Mutating a minibinder against a DUF2493 domain-containing protein

The target, a DUF2493 domain-containing protein from Microbacteriaceae: MGAPARILMTGSRSWANPEISSDALSATLALLNAPIMGSVLVHGAEPGADMVLAGEARKLGMSTEAHAGQWNQHTPACPDWDKANAVCRLAGNRRDAEMVHMGATICIAFPTHGYALAPGEDRAETSRGTWACAEASRKACIPTIVVWGKDLYPFGNEALAMLQRDAQLKRVSLGAQGQLSILNTWLPF

The starting 86-residue minibinder: PEPIDWDDDEEFKAKVKPLLAVFVDAGLISEADVKAVLDDDDDDDSPAARFQSTLSIAHSEENKEKIKKLVEEHPEPFRDALGVPV

Co-folded model of the target and the binder:
């Protein structure tokens, strides 16, 4: 059994699937060959995915580490349109960047919508923050996995290599629910 | 096959463009989805992130069998975009 893992997660406020969440955590620990005890789930303390994942992590026996955004604080880098707001619209992004900078064994992302806005769609109806945190993790060379529907698939080369190695070793079995497919390609097929 | 370089935007776009066309022709994504991947309108994203998001959405339970057939019919676009044999 390997070392305890630091699992960074990001996900949408509309994420509401505890069964998939539990299975994704179990599959991730198995991919890493990491013990449940001593492993930590790092999350942003937002409604939705953060709270669902934190709850499921605790049920499994993991520790959790919450990083709340500093919503009432602007920085000099904030654009003028945001500085006019009492609630800083960029505080969540800064908190996410800080979590990524601290480093992680893996990042798992739980979007509920695509990155691109459909015509007429409000930015609040996308998972842009989730995809942005996943991209920041990938650029920091953290293996990053996206959970979409019932599929876990790589987001970037580090995750691709990890999932291809795991498939060769036939090591990972799904969690108790058995609901997920773990993919070793950019596309789920 | 070598993995596609997600940090070389122009190489990434060139390698995934044929696959995006296959998905448009099959009705799995729209021309607007292709534009969202290929255009450089946003600040801190990448074509790779937009590509992955777009194709994740297209790969639903309903479409999985259709996508398997597309892989058989168009092996080179999939191989080029994935960087591994399919």
């Amino acid at each position: 059994m390997g070392a305890p893992a630091r699992i960074l997660m990001t996900g949408s406020r509309s994420w509401a699937n505890p069964e998939i969440s539990s299975d994704a955590l179990s599959a991730t620990l198995a991919l890493l060959n990491a013990p449940i005890m001593g492993s930590v789930l790092v999350h942003g303390a937002e409604p939705g995915a953060d709270m669902v994942l934190a709850g499921e992590a605790r049920k499994l026996g993991m520790s959790t580490e919450a990083h709340a955004g500093q919503w009432n604080q602007h920085t000099p880098a904030c654009p003028d349109w945001d500085k006019a707001n009492a609630v800083c619209r960029l505080a969540g992004n800064r908190r996410d960047a800080e979590m990524v900078h601290m480093g992680a064994t893996i990042c798992i992302a739980f979007p509920t919508h695509g990155y691109a806005l459909a015509p007429g769609e409000d930015r609040a109806e996308t998972s842009r923050g989730t995809w942005a945190c996943a991209e920041a993790s990938r650029k920091a060379c953290i293996p990053t996995i996206v959970v979409w529907g019932k599929d876990l698939y790589p987001f970037g080369n580090e995750a691709l290599a990890m999932l291809q190695r795991d498939a060769q070793l036939k090591r990972v079995s799904l969690g108790a629910q058995g609901q997920l497919s773990i993919l070793n390609t950019w596309l789920p097929f | 096959p070598e993995p596609i370089d997600w940090d070389d935007d122009e190489e990434f776009k060139a390698k995934v463009k044929p696959l995006l066309a296959v998905f448009v022709d099959a009705g799995l994504i729209s021309e607007a989805d292709v534009k969202a991947v290929l255009d450089d309108d946003d600040d801190d994203d990448s074509p790779a992130a937009r590509f992955q998001s777009t194709l994740s959405i297209a790969h639903s339970e309903e479409n999985k069998e259709k996508i398997k057939k597309l892989v058989e019919e168009h092996p080179e676009p999939f191989r080029d975009a994935l960087g591994v044999p399919v």

The site centred on the target's aromatic residues Tyr115, Trp131, Trp148, Tyr153 and Phe155, with the charged Arg128, Glu135, Arg138 and Asp151 around them. The binder laid its third helix across this surface, while its loops and later helices reached the margins. All structures and binding changes here were computed, and none was confirmed by measurement.

Each mutant was compared with the parent sequence, meaning the best design up to that point. Residues numbered up to 86 belong to the binder, and all higher numbers to the target.

1. The first mutation was Ser53 to Tyr, in helix 3. The serine hydrogen-bonded to the backbone of the target's Tyr115 and packed against that residue and Trp131. The computed result was much weaker binding, and the mutant could not be placed reliably on the target. A serine this close to the target's main chain probably had no room to grow into an aromatic ring.

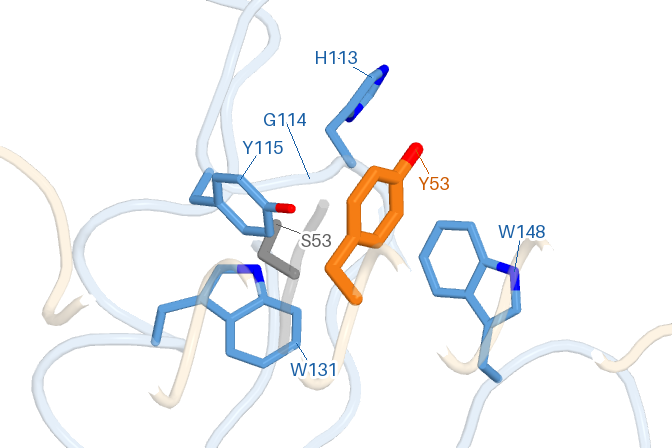
Ser53 to Tyr near Tyr115, Trp131 and Trp148, with the old side chain in gray, the new one in orange and target residues in blue. Throughout, dashed lines are the polar contacts of just the one model drawn; the text goes by what most predictions agree on, which may be fewer bonds.

2. Ala49, a turn earlier in the same helix, was changed to Glu. The alanine only grazed the target's Glu135 and Phe155. Against the parent sequence, this mutant was predicted to be by far the weaker binder, with no well-defined bound position. A long, charged side chain may have been hard to accommodate here, particularly a carboxylate facing that of Glu135.

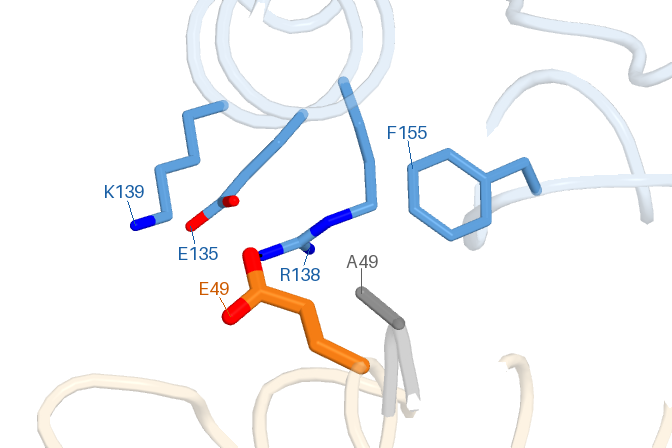
Ala49 to Glu, with the target's Glu135, Arg138, Lys139 and Phe155.

3. In helix 4, Lys64 to Tyr replaced a residue that formed a salt bridge with the target's Asp151. The prediction flagged a large loss of affinity and left the docking uncertain. Tyrosine carries no positive charge, so losing the ion pair was the simplest explanation.

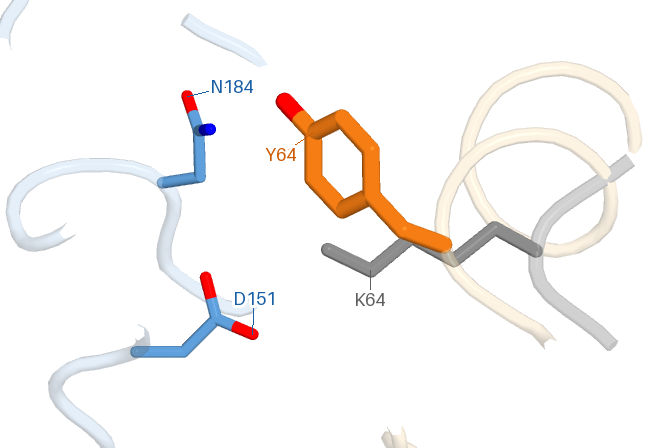
Lys64 to Tyr beside the target's Asp151 and Asn184.

4. Ser53 to Met returned to the serine that lay against Tyr115 and Trp131 and bonded to the Tyr115 backbone. This mutation was expected to worsen binding greatly, and no convincing complex emerged. Methionine is flexible, but it is much longer than serine and has no hydroxyl. Taken with the tyrosine, it suggested a need for small size, the short hydrogen bond, or both.

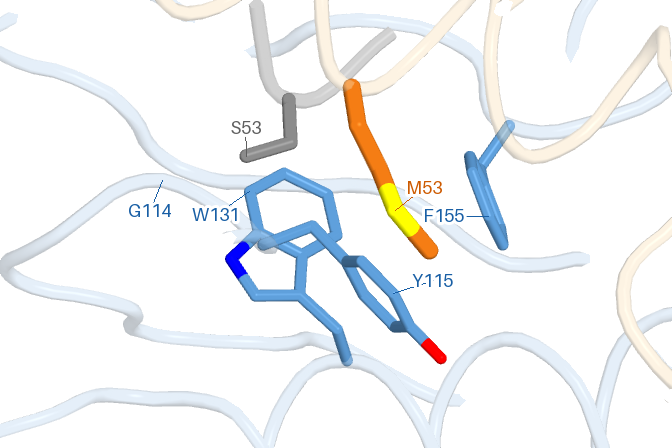
Ser53 to Met among the target's Gly114, Tyr115, Trp131 and Phe155.

5. Glu61 to Ser altered a helix 4 residue that had no persistent contact with the target. Predicted binding moved sharply downward, and the binder's placement became doubtful. The contacts did not explain this, though an effect on the binder's own helix or its overall charge was conceivable.

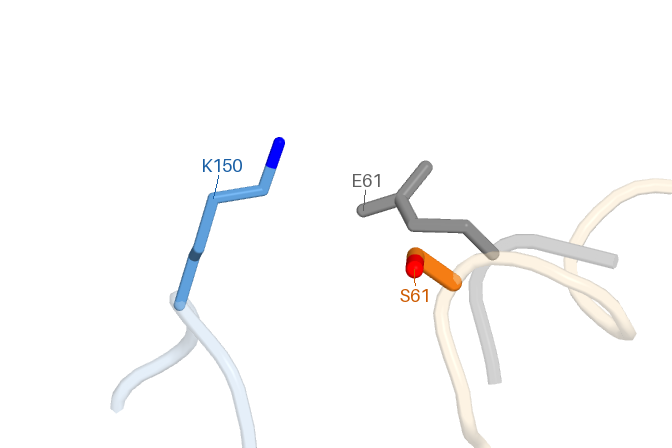
Glu61 to Ser, with the target's Lys150.

6. This mutant combined Trp6 to Tyr, Asp7 to Gln and Ala49 to Arg. In the N-terminal loop, Trp6 packed against the target's Arg138, Phe155 and Gly156, and Asp7 paired with Arg138, while Ala49 only brushed Glu135 and Phe155. Binding was computed to be far weaker, with no dependable arrangement of the two proteins. The smaller ring, the missing negative charge and the bulky arginine could each have contributed, and their effects could not be separated.

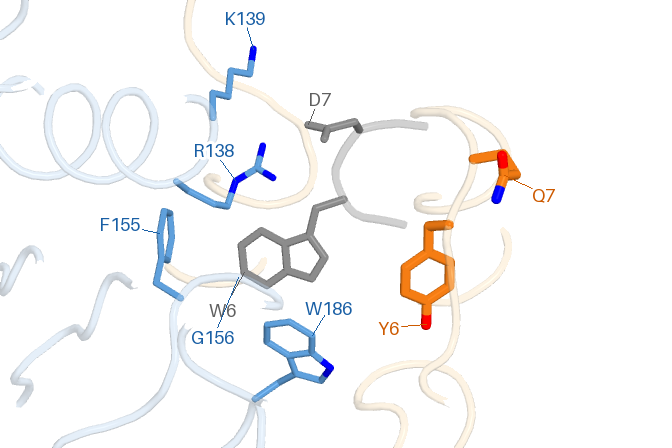
Trp6 to Tyr and Asp7 to Gln, laid onto the earlier design's pose near the target's Arg138, Phe155 and Gly156.

7. Lys64 to Met again changed the salt-bridge partner of the target's Asp151. The mutant was predicted to bind much less well than the parent sequence, and its orientation was unresolved. Methionine keeps roughly the shape of lysine without the charge. This made the lost positive charge a likelier common cause for both Lys64 results than the bulk of tyrosine.

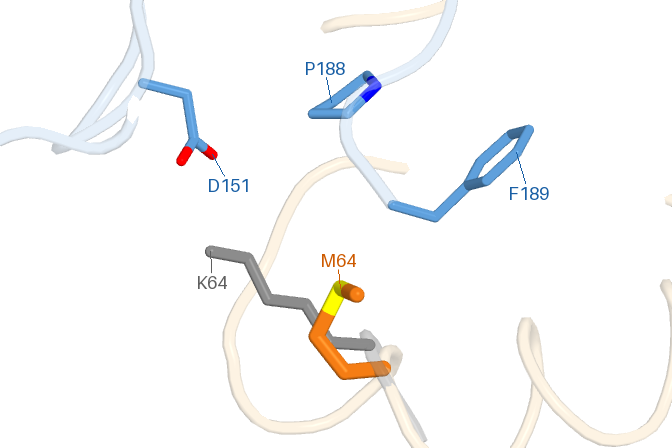
Lys64 to Met, laid onto the earlier design's pose, with the target's Asp151, Pro188 and Phe189.

8. Pro3 to Ile, Leu55 to Phe and Ile57 to Asp were made together. Pro3 rested on the target's Asn157. In helix 3, Leu55 had no lasting target contact and Ile57 packed on Trp148. A large drop in affinity was predicted, without a trustworthy bound structure. Putting a carboxylate against the tryptophan ring was a plausible cause, but the other two mutations could not be cleared.

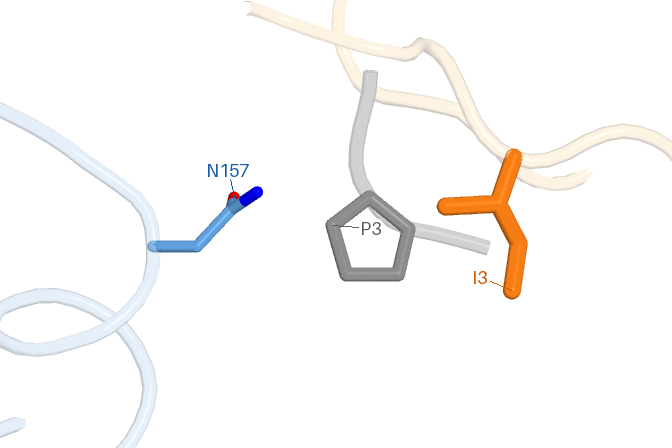
Pro3 to Ile, laid onto the earlier design's pose beside the target's Asn157.

9. Leu55 to Asp changed that helix 3 leucine alone, which in the parent sequence made no consistent contact with the target. Binding was expected to worsen, though less severely than in the preceding mutants, and the docking was again uncertain. No lost contact accounted for it. Aspartate favors helices less than leucine does and is costly to bury, so the binder's own structure may have suffered.

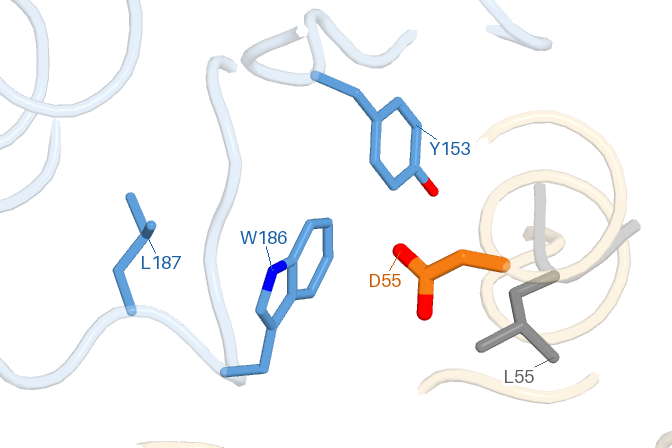
Leu55 to Asp, with the target's Tyr153, Trp186 and Leu187.

10. Ala49 to Thr revisited the alanine that just reached the target's Glu135 and Phe155. Modelled binding rose markedly, and this mutant became the parent sequence. The threonine hydrogen-bonded to Glu135 and packed against Tyr115 and Trp131. Its short, neutral side chain seemed to suit this mixed environment, offering a hydroxyl to the carboxylate and a methyl group to the rings. Neither the glutamate nor the arginine tried earlier had that compact shape.

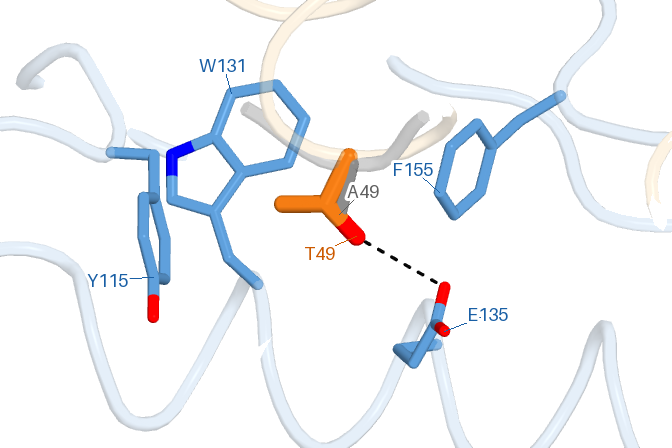
Ala49 to Thr among the target's Tyr115, Trp131, Glu135 and Phe155.

11. The next mutant added Gln52 to Phe, Ser56 to Ile and Val84 to Ile. In helix 3, Gln52 lay against the target's Trp131, Tyr153 and Phe155, and Ser56 against Trp148 and Tyr153. Near the C-terminus, Val84 touched Leu187. The calculation gave tighter binding, and all three mutations were carried forward.

Phe52 kept the glutamine's partners and added Val146 and Pro154. Ile56 extended its packing to Trp131 and Val146 and made a backbone hydrogen bond with Trp148. Ile84 only skimmed Gln164 and Phe189, and the binder's Val71 lost contact with Phe189. Better coverage of the aromatic patch by two nonpolar side chains was the likely gain, although no mutation was tested alone.

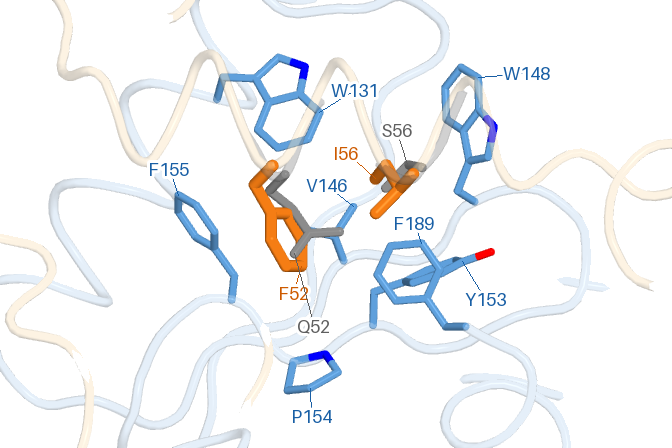
Gln52 to Phe and Ser56 to Ile against the target's Trp131, Val146, Trp148, Tyr153 and Phe155.

12. Ile56 to Tyr replaced the new isoleucine, which contacted the target's Trp131, Val146, Trp148 and Tyr153. This mutant was predicted to be the weaker binder, so the isoleucine stayed. Tyr56 kept the backbone bond to Trp148, packed on Tyr153 and Pro154, and hydrogen-bonded to the Pro154 backbone, but it gave up the packing on Trp131, Val146 and Trp148.

The whole binder also shifted. It gained contacts with Phe155, Trp186 and Leu187, but lost the Asp42 salt bridge to Arg128, the Trp6 hydrogen bond to Asn157 and the Thr49 packing on Trp131. Apparently serine had underfilled this space, whereas tyrosine was too large for it.

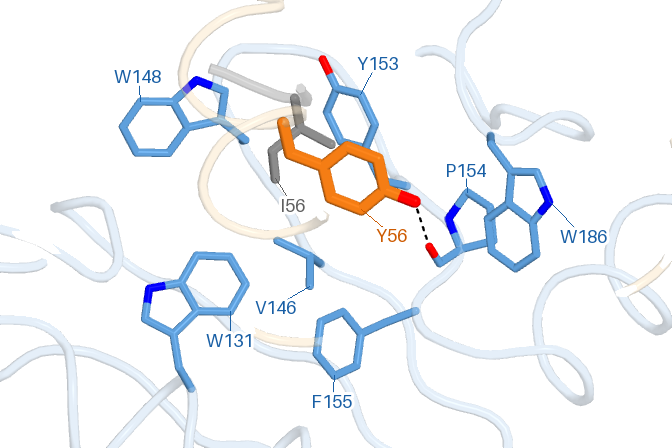
Ile56 to Tyr, with the target's Trp131, Val146, Trp148, Tyr153 and Pro154.

13. Asp44 to Tyr, Leu55 to Lys and Leu82 to Ile came as a set. Asp44, in the acidic loop before helix 3, lightly touched the target's Tyr115 and Arg128. In this parent sequence, Leu55 and the helix 5 residue Leu82 both packed on Phe189. The prediction pointed to a large affinity loss.

Tyr44 made only glancing contacts, Lys55 lay against Trp186 instead, and Ile82 had no stable hold on the target. The hydrogen bonds from the binder's His59 to Tyr153 and from its Gly83 backbone to Gln164 also disappeared. Loosened packing around Phe189 may have been responsible, but no single mutation could be blamed.

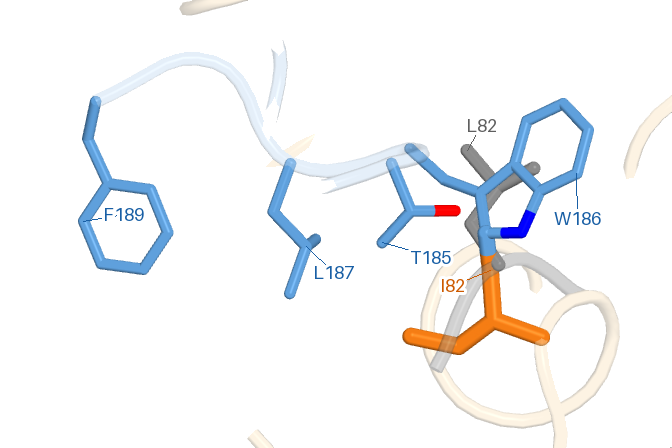
Leu82 to Ile near the target's Trp186, Leu187 and Phe189.

14. Asp45 to Leu changed the last aspartate of that loop, which packed only on the target's Tyr115. Binding was expected to improve, and the mutant became the parent sequence. Leu45 reached Tyr115, Arg128, Trp131 and Ala132. The rings, the alanine and the arginine's aliphatic stem probably suited a leucine better than a carboxylate.

Elsewhere, Ser46 gained a backbone hydrogen bond to Glu135, Thr49 traded Tyr115 for Phe155, and Val71 regained Phe189. The predicted gain came despite the loss of the Asp42 salt bridge to Arg128 and the Trp6 hydrogen bond to Asn157.

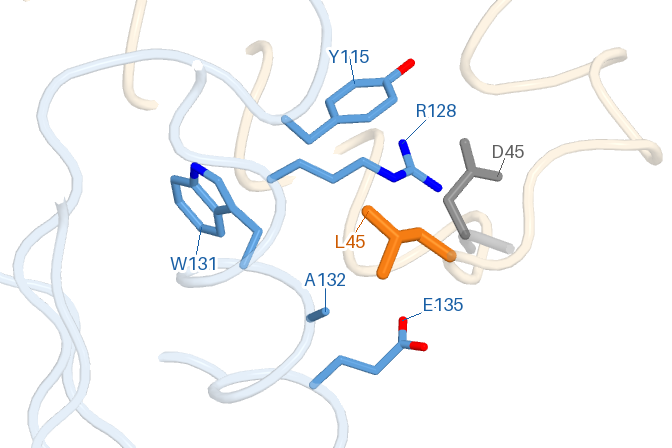
Asp45 to Leu among the target's Tyr115, Arg128, Trp131 and Ala132.

15. Ser46 to Tyr altered the neighbouring loop residue, which hydrogen-bonded to the target's Glu135 through both side chain and backbone. Modelled binding stayed about the same, and the serine was retained. Tyr46 kept the backbone bond and exchanged the side-chain bond for packing on Glu135 and Lys139. Asp7 also gained a salt bridge to Lys139, and Ile84 a contact with Leu187. These gains and the loss seemed roughly to cancel.

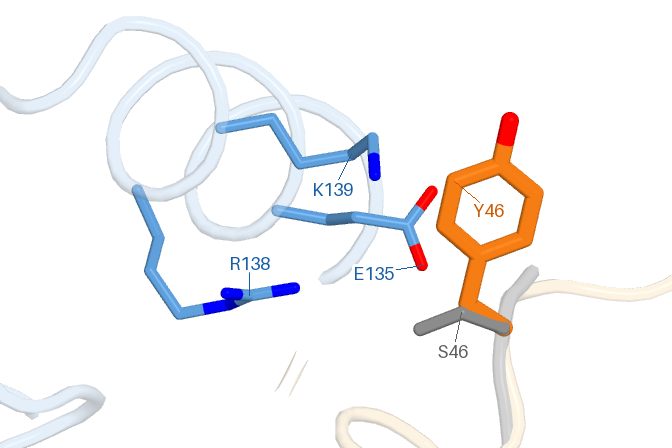
Ser46 to Tyr beside the target's Glu135, Arg138 and Lys139.

The best design overall was mutant 14, carrying Asp45 to Leu, Ala49 to Thr, Gln52 to Phe, Ser56 to Ile and Val84 to Ile. It was predicted to bind far better than the starting design, through a confidently modelled interface.

Its sequence: PEPIDWDDDEEFKAKVKPLLAVFVDAGLISEADVKAVLDDDDDDLSPATRFFSTLIIAHSEENKEKIKKLVEEHPEPFRDALGIPV

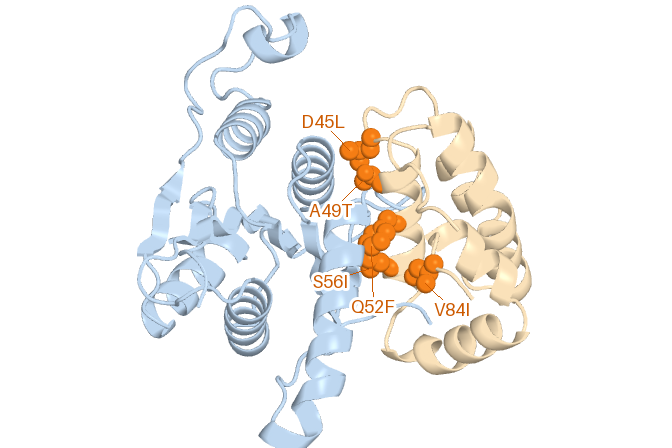
The final complex, with the target in pale blue, the binder in pale orange and the side chains that differ from the start as orange spheres.

The predictions favored nonpolar side chains of the right size over the target's aromatic patch: leucine at binder position 45, phenylalanine at 52 and isoleucine at 56, alongside the original Ile57 on Trp148. Among these they favored small hydroxyl residues, with Thr49 bonding to Glu135 and Ser53 to the Tyr115 backbone. Position 46 accepted either serine or tyrosine.

At the margins, the favored design kept Lys64 opposite Asp151. It also placed Trp6 and Asp7 against Arg138, Asp43 against Arg128, and Val71, Phe78 and Ile84 around Phe189, though none of these was tested alone. The predictions argued against large side chains at 53, glutamate at 49, tyrosine at 56 and an uncharged residue at 64. They also favored leaving Leu55 and Glu61 in place, although neither had a steady target contact in the final complex.